Student: The target is a pyridoxamine 5'-phosphate oxidase N-terminal domain-containing protein from the Terrabacteria group: MSFKQIIKNVFINKGDNKMKEVVEFLQANSVQYLATVGRDGKAKCRPFMFCLEMEGKLWFCTNNTKDVYKDMQANPEIEICVSSPKYAWIRLNGKAVFENNMAVKEACMANPIVKGQYNEASNPIFEVFYLENAKAIIADFSGNPPKEYNL

The starting design is a 92-residue minibinder: GIEKKKQTTDFYDLFIFKIKVKGKKIRVDLDIQLFYDKKTKKLRDKALVFISLVDLKTGKKLLLVYELPIEDLGNLIEVIKEVVEEYDEIYS

Here is the predicted structure of the unmutated complex.
Amino acid sequence: MSFKQIIKNVFINKGDNKMKEVVEFLQANSVQYLATVGRDGKAKCRPFMFCLEMEGKLWFCTNNTKDVYKDMQANPEIEICVSSPKYAWIRLNGKAVFENNMAVKEACMANPIVKGQYNEASNPIFEVFYLENAKAIIADFSGNPPKEYNL
Amino acid sequence: GIEKKKQTTDFYDLFIFKIKVKGKKIRVDLDIQLFYDKKTKKLRDKALVFISLVDLKTGKKLLLVYELPIEDLGNLIEVIKEVVEEYDEIYS
Repeated sequence: MSFKQIIKNVFINKGDNKMKEVVEFLQANSVQYLATVGRDGKAKCRPFMFCLEMEGKLWFCTNNTKDVYKDMQANPEIEICVSSPKYAWIRLNGKAVFENNMAVKEACMANPIVKGQYNEASNPIFEVFYLENAKAIIADFSGNPPKEYNL
Repeated sequence: GIEKKKQTTDFYDLFIFKIKVKGKKIRVDLDIQLFYDKKTKKLRDKALVFISLVDLKTGKKLLLVYELPIEDLGNLIEVIKEVVEEYDEIYS
């Protein structure tokens, strides 16, 4: 598929854009909340930020000195939740898989928050992860059933 | 116009090209990043391409990121112009 056709499919033809709907929701609502199972077996939750979609995966980043990183090493099952100003919300879950992917890390440096925290993609405390077996629902208070995504 | 920037790190020089293509209903912001690797003394054969579609009425944004071979970047601006024009026609 040519680059022209790829771009047209994404921007104009929305027939197979389930990943793009999830990405759009996350990008529009950038202060998200990440739920993890702590090493003590208890639920933990904190603000978090989606970085980007790349190569068909949803990527996030963290600092490998933080408890959230250490907790995900012990139990990688996580869920992300955010609501919109119109009271729709997404629940996005999956298994966090950490990978030293320099292209992704370099792409994340375009985000000024990430750049300010880490300065460069090679920073040894800078970690990126994607969600394996990612599933999402988008719901609201309309009474309609939630829209479901297997990513 | 094309806005051009250079960033230098210990490991690479980053050449950044930023273009905005505005239609009636959307604007596409294109950010192309080329990496000159200081260790190999070569430009990498792939670029990072950030493409943001902005709905001009709502301000809603969708960012797409691609790692693309440099040889596939020819006429990228013209492709984006065609997409913006086609979008205006379909959603007019």

Where do they meet?

Tutor: The binder's strands and helix cover a hydrophobic face of the target's first helix: F3, I6, I7, V10, F11 and I12. Alongside it, target K4 and K8 form salt bridges with binder E82 and E86. The binder's sheet also reaches target Q27, L52 and a helical patch at E106, A107 and A110. All structures and effects on binding here are computed, not measured.

Student: Up, down or flat: how does D72M+E82T affect binding in the first round?

Tutor: Down, by prediction, so the start remains the running best. Binder D72, in a loop, has no lasting target contact, while helical E82 pairs with target K4. Threonine cannot keep that salt bridge, a plausible cost, but the variant cannot be placed reliably and either edit could be responsible.

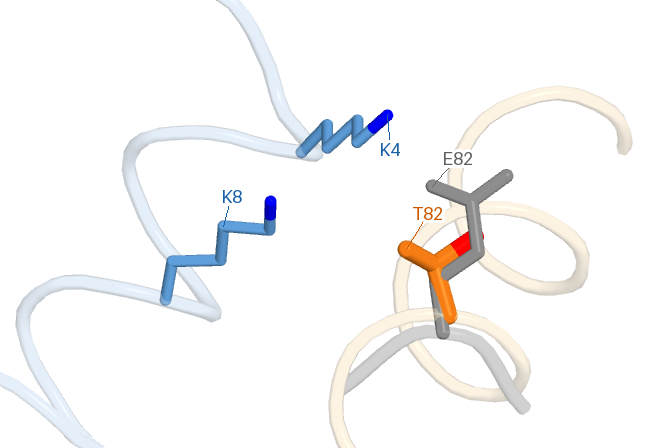
E82T near target K4 and K8, with the variant laid onto the earlier design's pose, the old side chain gray, the new one orange and target residues blue. These views use one predicted model apiece and draw its polar contacts as dashes; a bond that most other predictions lack is treated as absent in the text.

Student: What would you expect from L76Y?

Tutor: Expect much stronger binding, probably; this becomes the running best. Both side chains rest against target F3 from the binder's helix. With tyrosine, binder L30 and L73 also reach F3, though some strand contacts with the target helix disappear. The gain may come from rearranged packing around F3, rather than from the ring itself.

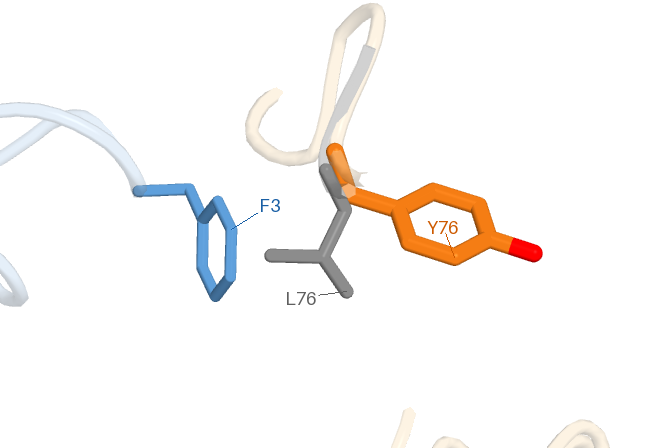
L76Y beside target F3.

Student: Predict the effect of F50Y+E67D on complex formation.

Tutor: It is predicted to be strongly disfavoured, so neither edit stays. In the binder's sheet, F50 covers target A107 and A110, and E67 lies near the like-charged target E55. Tyrosine may suit those small nonpolar residues poorly, and aspartate keeps the negative charge. Without a dependable structure, that remains inference.

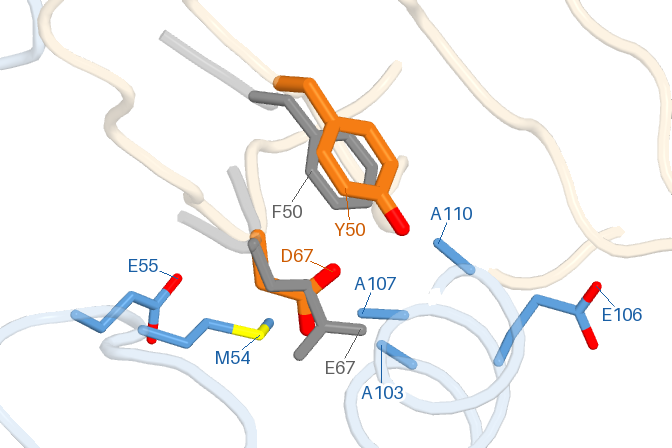
F50Y+E67D with target M54, E55, A103, E106, A107 and A110.

Student: Explain what E67L+V79A does to binding.

Tutor: It enhances predicted binding, and both edits carry forward. Binder L67 only grazes target M54 and A103, but removes the like charge near E55. On the binder's helix, the smaller A79 still contacts target F3 and K4. Less repulsion or an easier fit could explain the gain.

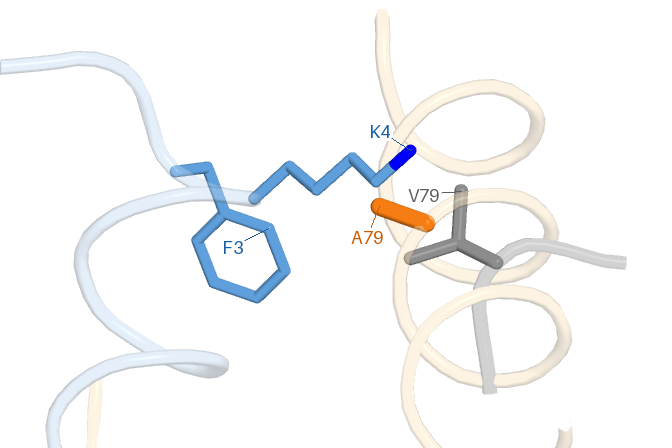
V79A beside target F3 and K4.

Student: Up, down or flat for F11E+L53K on the binder?

Tutor: Up, in the prediction, giving a new running best. The binder's own F11, in a loop, just brushes target E120; as glutamate it hydrogen-bonds to target S122, despite the nearby like charge. At binder strand position 53, lysine keeps leucine's packing against target F11 and adds a hydrogen bond to its backbone. A long carbon stem with a polar tip can do both jobs, though either edit may supply the benefit.

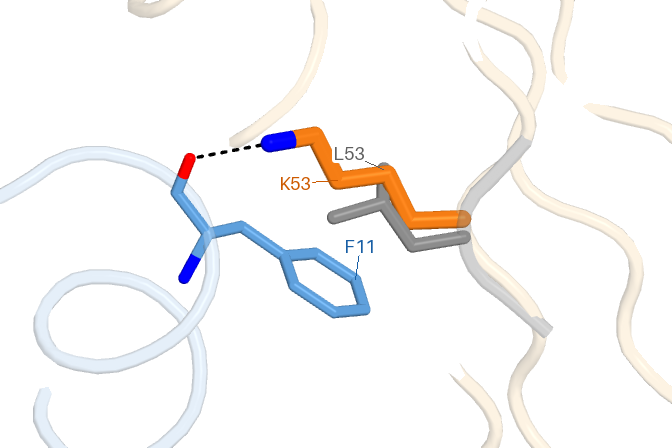
L53K beside target F11.

Student: What would you expect from K61E+Y76L?

Tutor: Expect much weaker binding, likely, so the running best stands. Binder K61, on a strand, hardly reaches target Q27, whereas Y76 lies against target F3. No reliable complex emerges. Undoing the earlier tyrosine gain is the natural suspect, but the charge reversal may contribute.

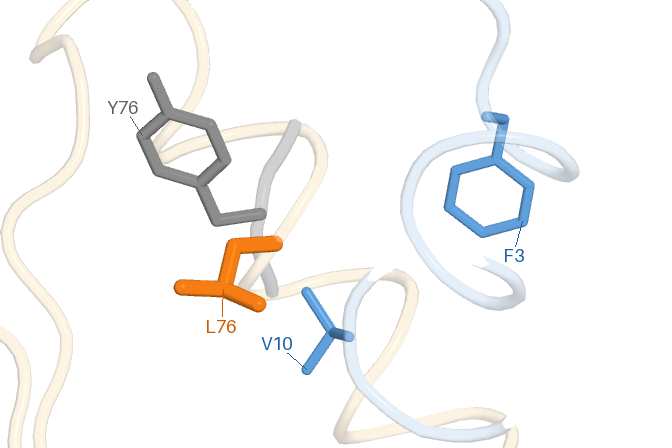
Y76L with target F3 and V10.

Student: Predict how K53I+A79L affects complex formation.

Tutor: It is predicted to be heavily disfavoured, and the pair is dropped. Binder I53 still touches target F11, but its side chain cannot make lysine's hydrogen bond. Binder L79 keeps target F3 and loses K4, perhaps because its bulk shifts the helices. The salt bridge from binder R44 to target E106 also goes.

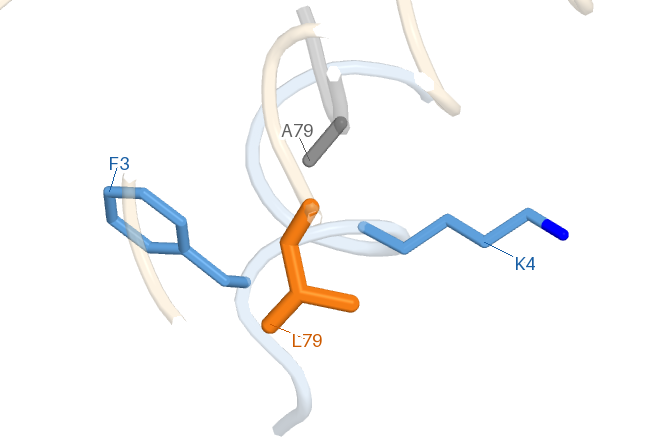
A79L beside target F3 and K4.

Student: What does F35R+Y91W do to binding?

Tutor: It impairs modelled binding, so neither is kept. Binder strand position 35 trades packing against target E106 for a salt bridge with it. At the end of the binder's helix, tryptophan still touches target K14 but loses tyrosine's hydrogen bond to the target I12 backbone. The new charge pair apparently does not repay those losses.

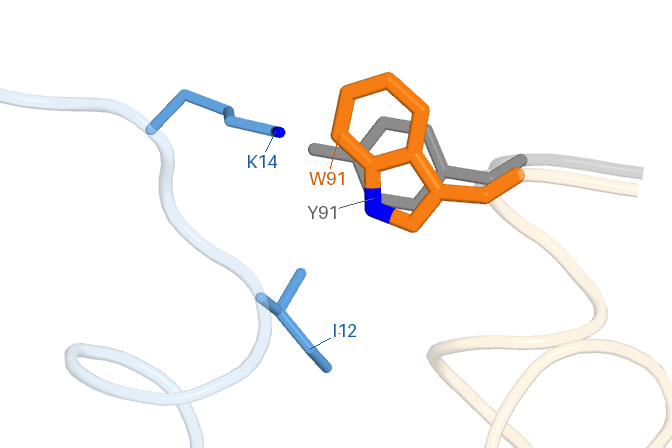
Y91W with target I12 and K14.

Student: Up, down or flat for L48V+K53M?

Tutor: Sharply down, as computed, leaving the running best unchanged. Binder strand residue L48 sits against target E106 and A107, where valine may fall short. Methionine lacks the amino group that binder K53 offers the target F11 backbone. Both explanations are tentative, since the variant's placement is uncertain.

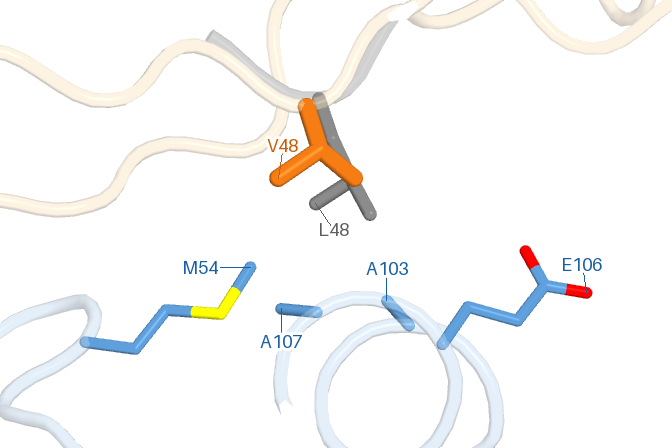
L48V with target M54, A103, E106 and A107.

Student: What would you expect from a round with L64M alone?

Tutor: Expect roughly unchanged binding, so leucine stays. From the binder's sheet, both residues contact target V10 and F11, suggesting that a flexible hydrophobic chain of similar size can do the same work. Binder Y66 gains contact with target I6, to no clear benefit.

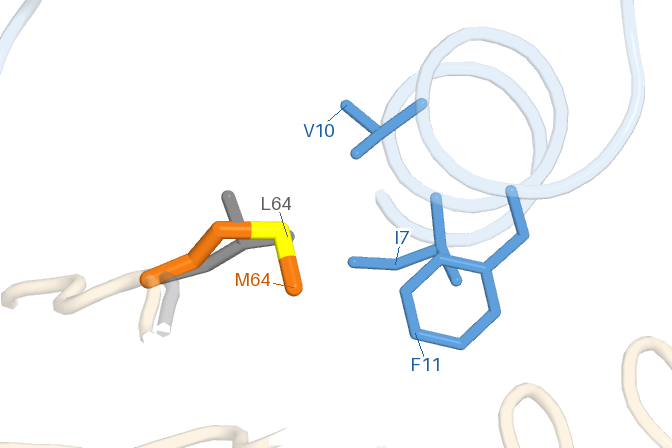
L64M with target I7, V10 and F11.

Student: Predict the outcome of L64S+A79D.

Tutor: Complex formation is predicted to be disfavoured, and both edits are set aside. Small, polar S64 loses target F11 and only skims V10 and E53. Binder D79 still touches target F3 and K4, but forms no salt bridge with the lysine. Lost hydrophobic cover and a charge beside F3 could each hurt.

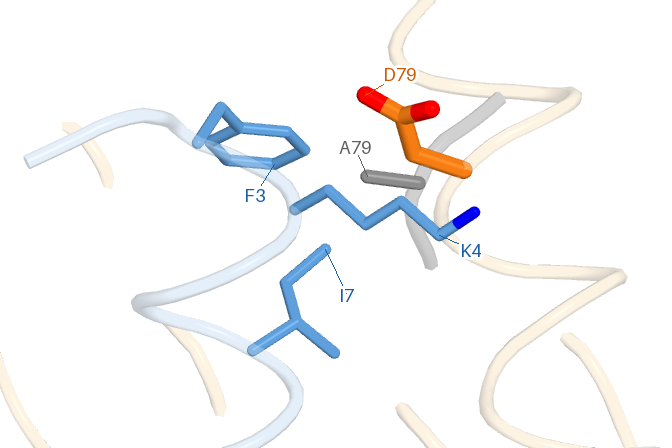
A79D with target F3, K4 and I7.

Student: Explain what L63N+L64V does.

Tutor: It weakens predicted binding, so the running best holds. Binder strand position 63 keeps its hydrogen bond to target Q27, which uses the binder's backbone. The shorter V64 keeps target F11 but loses V10, and binder V83 loses target F11. Thinner packing is a plausible cause, though asparagine's effect is not isolated.

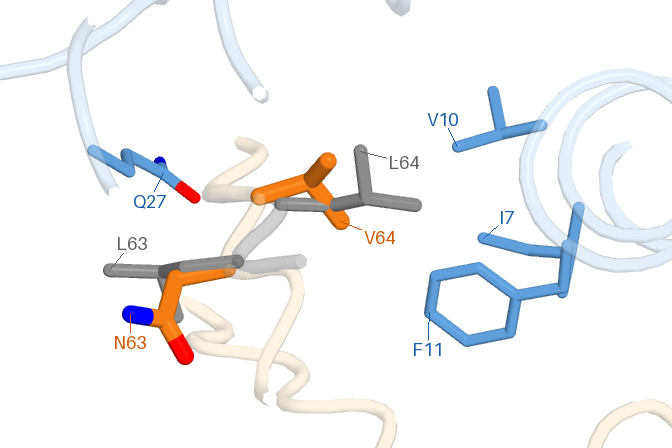
L63N+L64V with target I7, V10, F11 and Q27.

Student: Up, down or flat for R44P+L68I?

Tutor: Down is the prediction, and neither carries forward. Proline in the binder's loop gives up arginine's salt bridge to target E106. In the sheet, I68 contacts target I6 where leucine contacted F3. Binder I51 also loses F3, and K53 its hydrogen bond, so the cost may be spread across the interface.

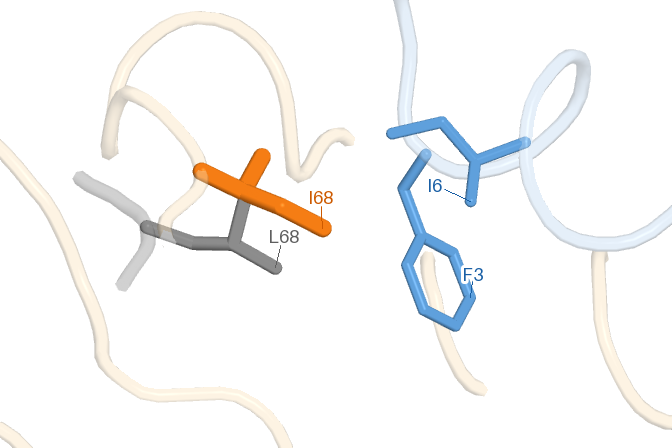
L68I beside target F3 and I6.

Student: What would you expect from F50L+Y76P?

Tutor: Expect stronger binding, probably; the pair joins the running best. Binder L50 keeps target A107 but releases A110, and P76 still meets target F3. Proline often disrupts helices, but may be tolerated this near the helix's beginning. Binder Y12 and L14 now engage target E106, and binder I26 reaches target F11, while the R44 salt bridge and K53 hydrogen bond disappear. The edited residues' own contacts do not explain the gain; wider repacking might.

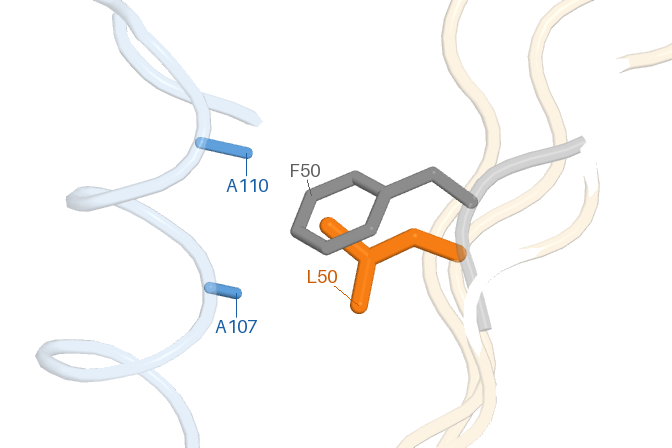
F50L beside target A107 and A110.

Student: Predict the effect of L50Y+L63P on complex formation.

Tutor: It is predicted to be strongly disfavoured, so both are discarded. Binder Y50 adds contact with target A110 and hydrogen-bonds to the backbone of E106 and A107. Binder P63, however, loses the backbone hydrogen bond to target Q27. Proline lacks an amide hydrogen and suits strands poorly, so it may be the cause, but tyrosine at 50 has now appeared in two large setbacks.

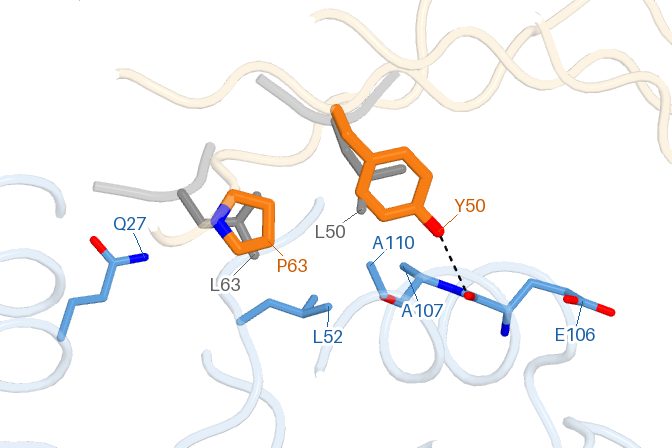
L50Y+L63P with target Q27, L52, E106, A107 and A110.

Student: Which design is best overall?

Tutor: The one carrying F11E+F50L+L53K+E67L+L76P+V79A relative to the start. Its predicted binding is far better, and its interface is modelled with confidence: GIEKKKQTTDEYDLFIFKIKVKGKKIRVDLDIQLFYDKKTKKLRDKALVLISKVDLKTGKKLLLVYLLPIEDLGNPIEAIKEVVEEYDEIYS

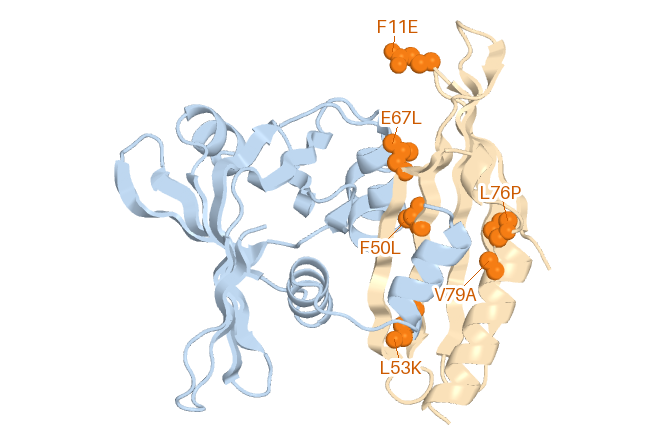
The whole final complex, with the target pale blue, the binder pale orange and side chains that differ from the start as orange spheres.

Student: So what does this target want from a binder?

Tutor: The predictions favour hydrophobic cover along its first helix. Binder L30, V49, I51, L68, P76, A79 and I80 surround target F3, while binder I26, V28, I51, K53 and V83 meet target F11. At the edge, binder E82 and E86 pair with target K4 and K8. Binder Y12, L14, F35, L48 and L50 cover the target's E106 and A107 patch.

Single edits show that binder position 76 does far better with tyrosine than leucine, and that 64 accepts leucine or methionine. The other preferences come from paired edits and are less certain: proline also serves at 76, with small, nonpolar alanine at 79, lysine at 53, leucine at 50 and uncharged leucine at 67, near target E55.

The predictions argue against tyrosine at 50, purely hydrophobic residues at 53, bulk or negative charge at 79, and shorter side chains at 48 or 64. They also favour keeping glutamate at 82 and avoiding proline at 63, whose backbone bonds to target Q27.